# A helical minibinder against a Pseudomonas CesT family chaperone

The target was a Tir chaperone (CesT) family protein from Pseudomonas.

Target sequence: MSIDYQFYLAPLSYTSVMASIDFRTLEDREHVIQGEIGNSGLMAYLVKNPAPDEFSMEELQFSPTCQLILSPDLGNYEQSMSALIATINQLVPVAKASALYMNNELLLLDKLDNQTTLYTSDKDWWEEHIENIRFPHSQR

Starting binder: MRRRRRRRRREDEAAGELLVELLELRFAIRANRRGGNSEELERELREKYYEVLERYREAQREARRRHRRQ

This is the structural model for those sequences.
Amino acid sequence: MSIDYQFYLAPLSYTSVMASIDFRTLEDREHVIQGEIGNSGLMAYLVKNPAPDEFSMEELQFSPTCQLILSPDLGNYEQSMSALIATINQLVPVAKASALYMNNELLLLDKLDNQTTLYTSDKDWWEEHIENIRFPHSQR
Amino acid sequence: MRRRRRRRRREDEAAGELLVELLELRFAIRANRRGGNSEELERELREKYYEVLERYREAQREARRRHRRQ
């Protein structure tokens, strides 16, 4: 199954996000910047001015200032996923608040009040990746 | 090798273009709600949004099927 990841962030602007990661711009549009993370095959869609609505996760506990959608390359999946983990490690420490969803449904991690939680209790996803997380966290 | 990756990226580019269209439709709906708030336009934009969403989901499923066969 093709899997997209939705990263909601605050108070980082989209330009701060671009400065924090190796975002290689492919097309800069009015509301979205299309790019790739390094040469990894991980496609990136940076939403310049997100807003909560019925098309997004209404459960967010903060008002995001940036949304980053990450789409792994099916033909280079392991390199894409390595870039995804690197992106998580680069952004969570610098964002005051964040939330990461898989397929806009499954909450993988959030950070609120300077506390980062990985949601691991019934998710095989974290079994493969948790050892590569480089910031303090709790698990739930 | 390189040409094969370009062909797979072309298919991924099609899904990516649908994703961008979805995001732009969300902004159009928001702009209408903040402006004239036309119920007719809201209905038309939402209808288009769900049409594009279905195409996006199908594009994702088709890309997955091709990947599994390889």

All structures and binding changes described here were computed by modelling each variant with the target, and none was measured.

## Binder contacts around the target's strands

The first step combined R30L/Y56S/A63D, and predicted binding worsened sharply. The binder's R30 had hydrogen-bonded to the backbone of target N49 and rested against A51, while its Y56 had hydrogen-bonded to target D4. Position 63 had only grazed target L74. Leucine cannot make the arginine's bond, and serine has little reach, but the variant could not be placed reliably, so the cause remained open. The starting design stayed the current lead.

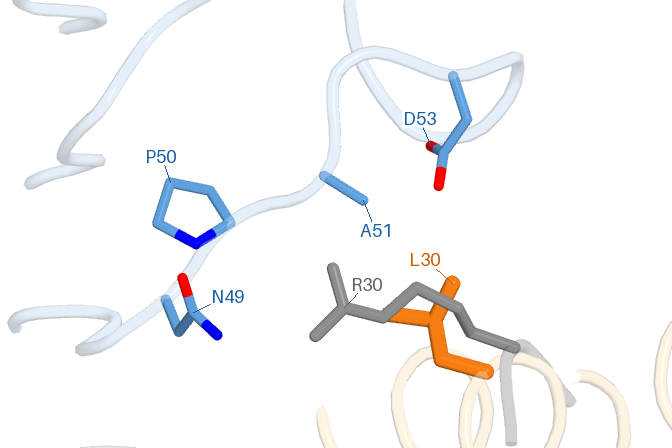
R30L near target N49, P50, A51 and D53, with the old side chain gray, the new one orange and target residues blue. The close-ups each come from a single predicted structure, whose polar contacts are dashed; only those that persist from model to model count as bonds in the text.

For L23Y/F27Q/H67N, predicted binding was far lower. In helix 1, L23 had sat on the hydrophobic strand residues V32, V47 and I69 of the target, and F27 against target H31, V47 and N49. In helix 2, H67 had engaged target L74. No dependable complex emerged, perhaps because tyrosine was too bulky for that patch, and the mutations were dropped.

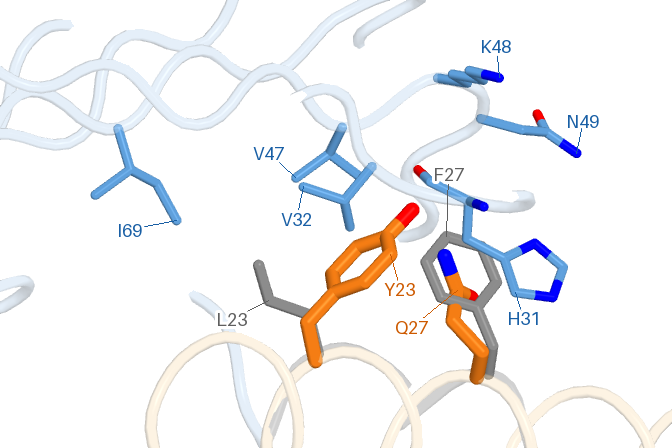
L23Y/F27Q laid onto the earlier pose, near target H31, V32, V47, N49 and I69.

With L23D/R64K/R68N introduced, predicted affinity fell steeply. The binder's R64 had touched target M1, and R68 had no lasting partner. The likeliest problem was aspartate at 23, since burying a charge against valine and isoleucine is costly. The model found no convincing arrangement, and the current lead stood.

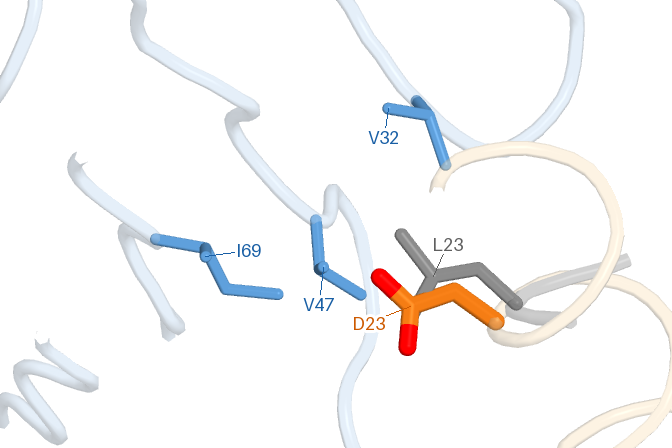
L23D laid onto the earlier pose, near target V32, V47 and I69.

Between the starting design and V20I/L23I/F27A, the better predicted binder was the variant, which became the current lead. I23 kept the leucine's partners, target V32, V47 and I69. I20 stayed against target R29 and Y45 and exchanged Q34 for V32, while A27 retained only target H31. Compact aliphatic side chains may have seated the helix better, although the step did not separate their contributions.

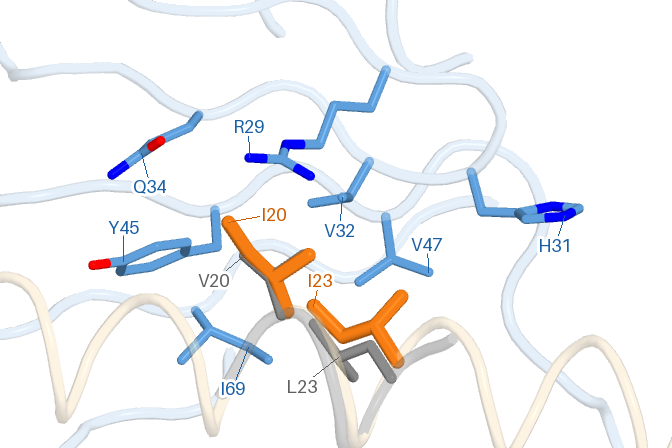
V20I/L23I near target R29, V32, Q34, Y45, V47 and I69.

The next mutation, I23F, came alone and greatly worsened predicted binding. Isoleucine's contacts with target V32, V47 and I69 gave way to an uncertain placement of the whole binder. Phenylalanine is also hydrophobic, so size or shape was the probable obstacle, consistent with the earlier tyrosine variant. I23 was retained.

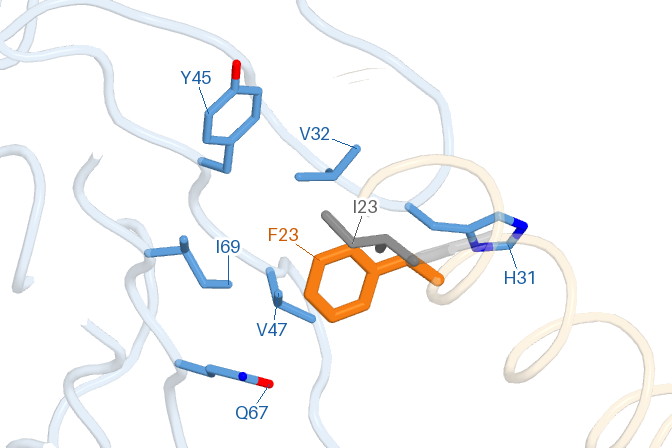
I23F near target V32, Y45, V47 and I69.

## Contacts with the target's loops and H31

For R26K/R33M/R64I, predicted binding was about steady. In the current lead, R26 and R33 only brushed target D53, so their replacements gave up little by making no regular contact. R64 had bonded to the backbone of target M1 and touched M1, S2 and L74, whereas I64 leaned on target I3, apparently an adequate trade. The mutations were not carried forward.

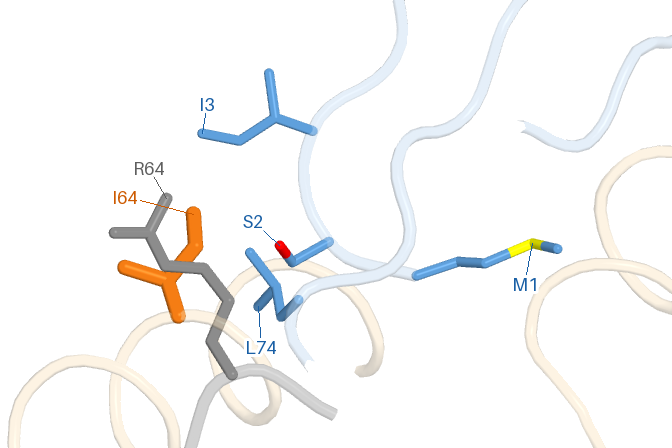
R64I near target M1, S2, I3 and L74.

With D12R/E24D/R26K introduced, predicted affinity rose, giving a new current lead. The binder's D12 had faced the like charge of target D73. R12 turned that repulsion into a salt bridge and hydrogen-bonded to the backbone of target G41. D24 settled against target H31, and K26 now paired with target D53 and lay against F55. Since R26K had also appeared in the preceding neutral step, the charge reversal was an attractive, though unproven, explanation.

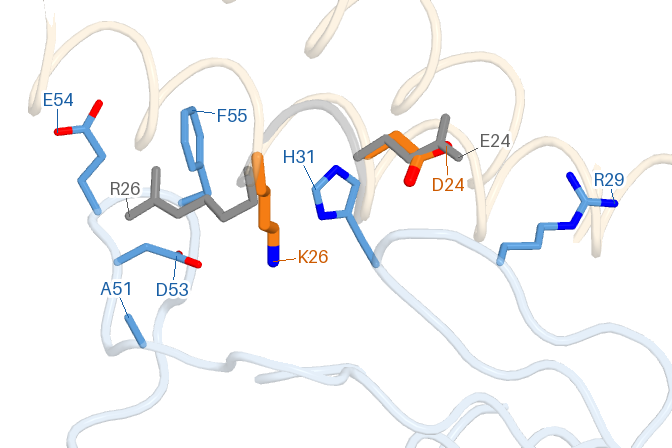
E24D/R26K near target R29, H31, D53 and F55.

Of the current lead and A27Y/R33E/R46L, the current lead was predicted to bind better, and it was kept. Y27 gained a hydrogen bond to the backbone of target N49, but the binder's R30 lost its own. R33 and R46 had both formed salt bridges with target E54, which neither glutamate nor leucine could do, and binder positions 29 and 46 lost touch with target F55. Removing positive charge beside this acidic loop probably outweighed the tyrosine's gains.

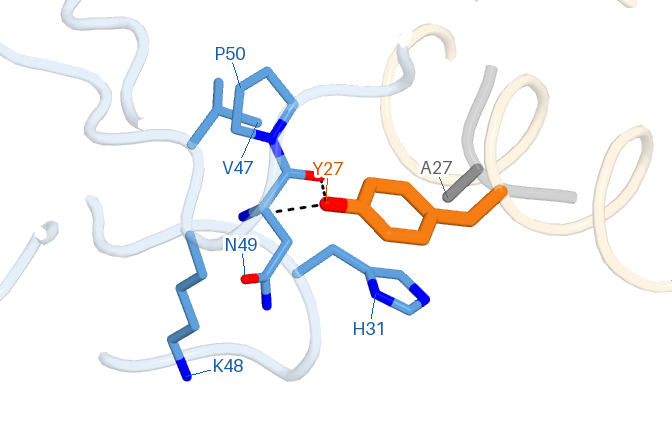
A27Y near target H31, V47 and N49.

I20K/D24P/H67N followed, and predicted binding worsened as the binder adopted a different pose. K20 left the isoleucine's site at target R29, V32, Q34 and Y45 and hydrogen-bonded to target S121. P24 lost target H31, and N67 exchanged target L74 for S138 and R140. A charge on the hydrophobic face or a proline within the helix could each have undermined the original fit. The variant was set aside.

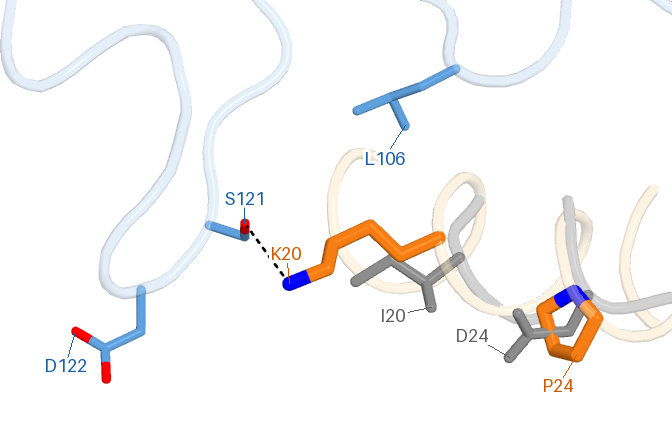
I20K/D24P, with the old binder laid onto the new pose, near target L106, S121 and D122.

## Charged positions along the helices

For R12W/E17A/Y50W, predicted binding was lower, leaving the current lead unchanged. W12 spread over target I3, M43, S71 and P72 but gave up the links to D73 and G41. A17 lost the glutamate's salt bridge with target R29, although the binder's D24 picked one up. W50 touched target F55 as tyrosine had, while K26 no longer did. The added nonpolar contact seemingly did not repay these losses.

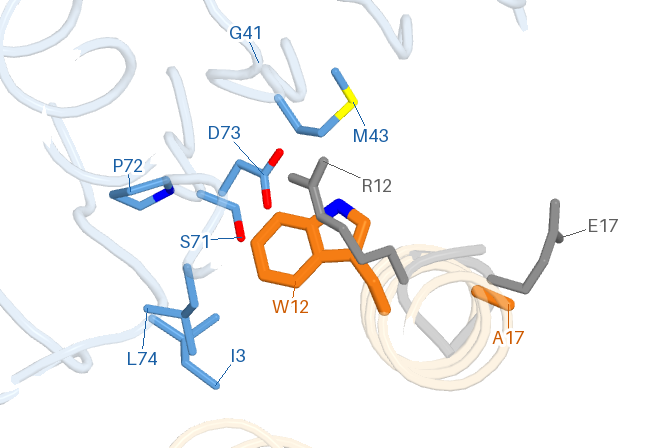
R12W/E17A near target I3, G41, M43, S71, P72 and D73.

With R12K/E17A/K26N introduced, predicted affinity dropped severely, and the variant was discarded. K12 preserved the salt bridge with target D73 but not the bond to G41, and A17 again released target R29. N26 traded target D53 and F55 for A51 and the P52 backbone. The binder's R33 also lost target E54, and I29 and R46 lost F55. A loosened grip on this loop may explain the size of the drop.

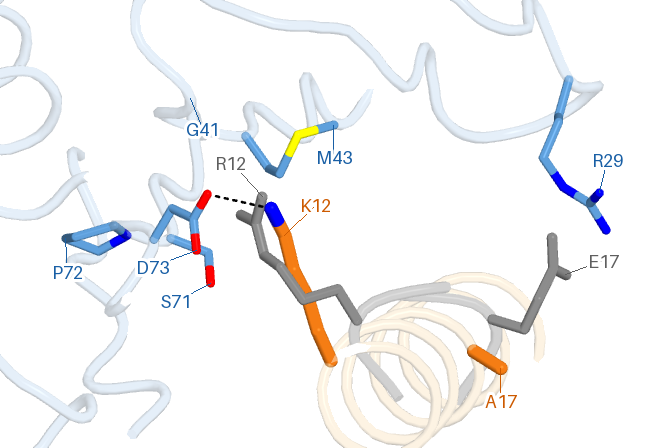
R12K/E17A near target R29, G41, M43 and D73.

Between the current lead and R9K/R46K/R64D, neither was clearly the better predicted binder, so the current lead remained. Position 9 had no regular partner either way. K46 reproduced the arginine's contacts with target E54 and F55, suggesting that either long cation could serve. D64 gave up target M1 and I3 and only skimmed S2 and L74.

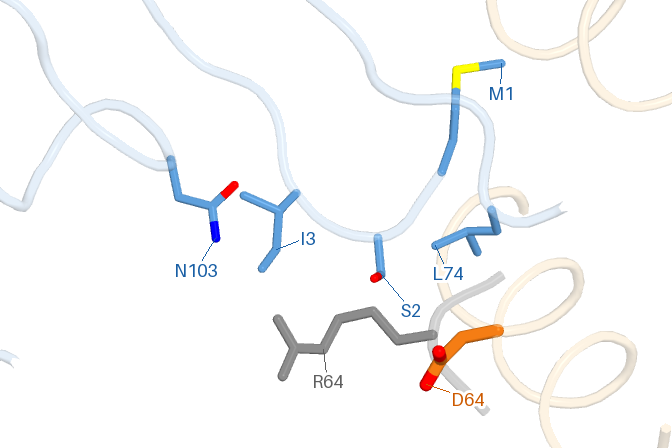
R64D near target M1, S2, I3 and L74.

The combination R12N/E17Y/D24N worsened predicted binding and was not kept. N24 still touched target H31, but N12 and Y17 found no stable partners, forfeiting the salt bridges with target D73 and R29. Those losses plausibly accounted for the decline. Every replacement of R12 had come with one of E17, however, so their separate worth was unresolved.

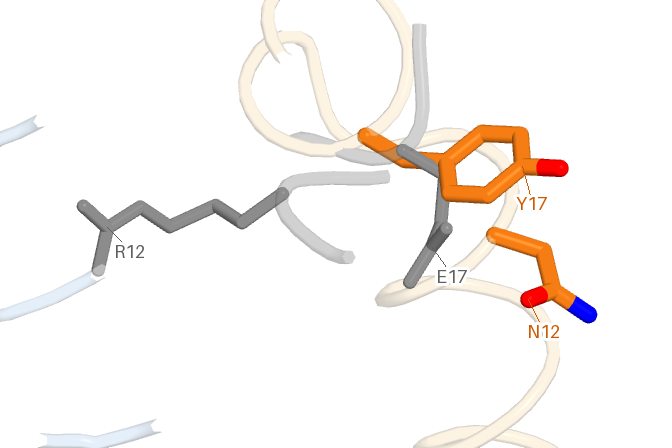
R12N/E17Y, with the old binder laid onto the new pose and no target residue close enough to be drawn.

## Position 23 and contacts around the target's N-terminus

For I23W/Q60S/R64Y, predicted binding was much lower, and the current lead stood. I23 had rested on target V32 and V47, while Q60 and R64 had touched the target's N-terminal residues. The variant yielded no trustworthy structure of the complex. Given the result with phenylalanine alone, the still larger tryptophan was the main suspect.

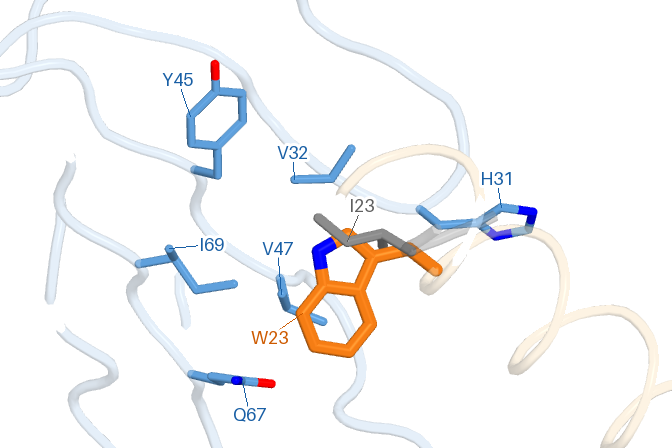
I23W near target V32, Y45, V47 and I69.

With R8Y/Y56H/A63I introduced, predicted affinity rose, and the variant became the current lead. R8 had scarcely reached target G75, whereas Y8 hydrogen-bonded to target D73 and the L74 backbone. H56 lost the tyrosine's bond to target D4, and I63, like alanine, only grazed target L74. The new bonds in helix 1 offered the most visible explanation, though Y8 was not tested alone.

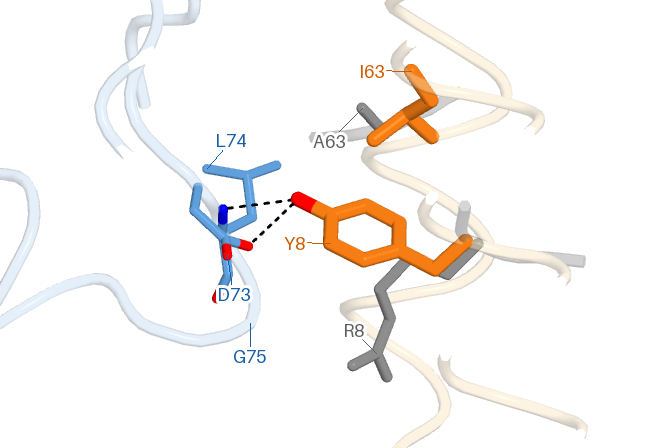
R8Y/A63I near target D73, L74 and G75.

Of the current lead and the single mutant R64D, the mutant was the better predicted binder and took its place. R64 had touched target I3, while D64 lay against M1 and S2 and hydrogen-bonded to the S2 backbone. The gain came even though the binder's Y8 swapped its hydrogen bonds for simple contact with target L74. A short carboxylate suits an exposed backbone amide, but R64D had made no such bond in the earlier neutral step, so its benefit probably depended on the surrounding residues.

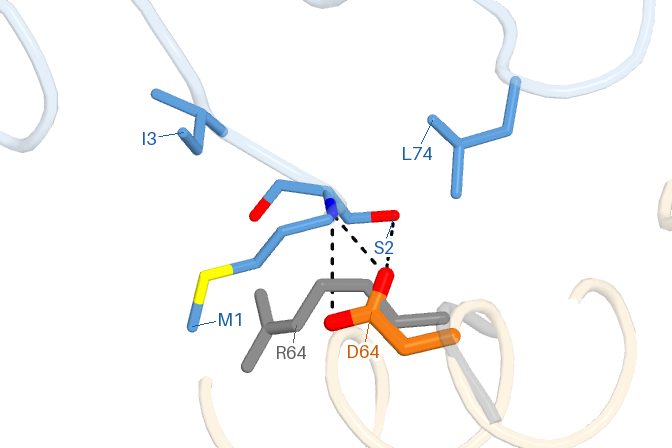
R64D beside target M1, S2, I3 and L74.

With E11A/G35R/Q60K, predicted binding improved, and these mutations were carried forward. K60 stayed against target S2, added a hydrogen bond to it through its own backbone, and replaced glutamine's hydrogen bond to target D4 with a salt bridge. The binder's Y8 regained its bonds to target D73 and L74 and reached the G75 backbone. Positions 11 and 35 made no sustained contact before or after, so any contribution from them was presumably indirect.

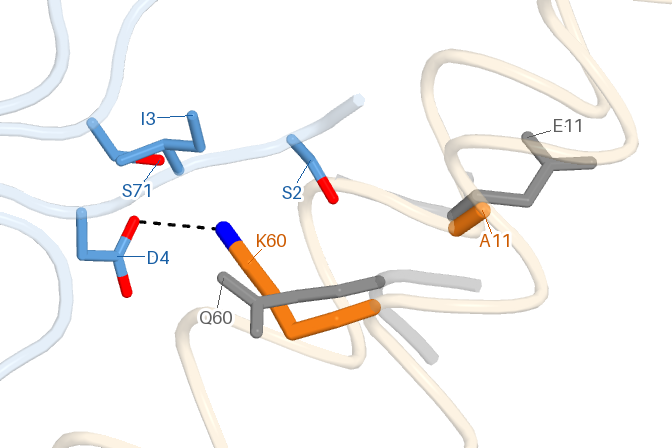
E11A/Q60K near target S2, I3, D4 and S71.

## The interface as a whole

That last variant was the best design overall, with a confidently modelled interface and predicted binding far better than the start's.

Final binder: MRRRRRRYRRAREAAGELLIELIDLKAAIRANRRRGNSEELERELREKYYEVLERHREAKREIDRRHRRQ

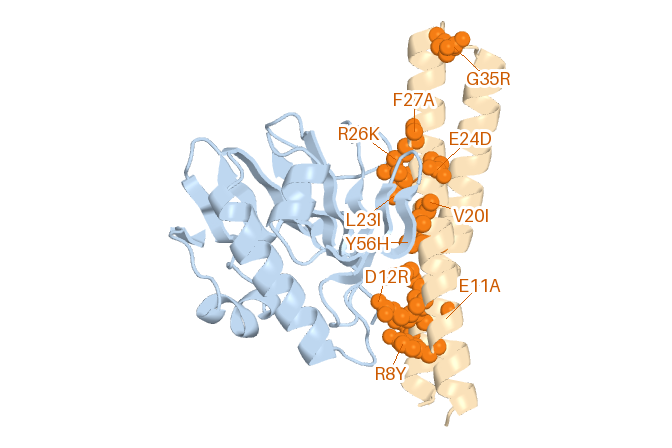
The final complex, with the target pale blue, the binder pale orange and side chains that differ from the start as orange spheres.

The predictions favored an aliphatic centre, with binder L19, I20 and I23 covering the target's strands around V32, Y45, V47 and I69. Position 23 was the most demanding, accepting leucine or isoleucine, while alanine sufficed at 27.

Around that centre, they favored complementary charges: binder R12 for target D73, E17 for R29, K26 for D53, R33 and a cation at 46 for E54, and K60 for D4. Binder I29, Y49 and Y50 supplied nonpolar contact with target F55. Hydrogen bonds to the target's backbone completed the interface, from binder Y8 to L74 and G75, R30 to N49, and D64 to S2.

The predictions argued against aromatic or charged residues at binder position 23, lysine at 20 combined with proline at 24, and removing the cations that faced the target's acidic loops. Apart from I23F and R64D, these preferences were inferred from mutations made in combination.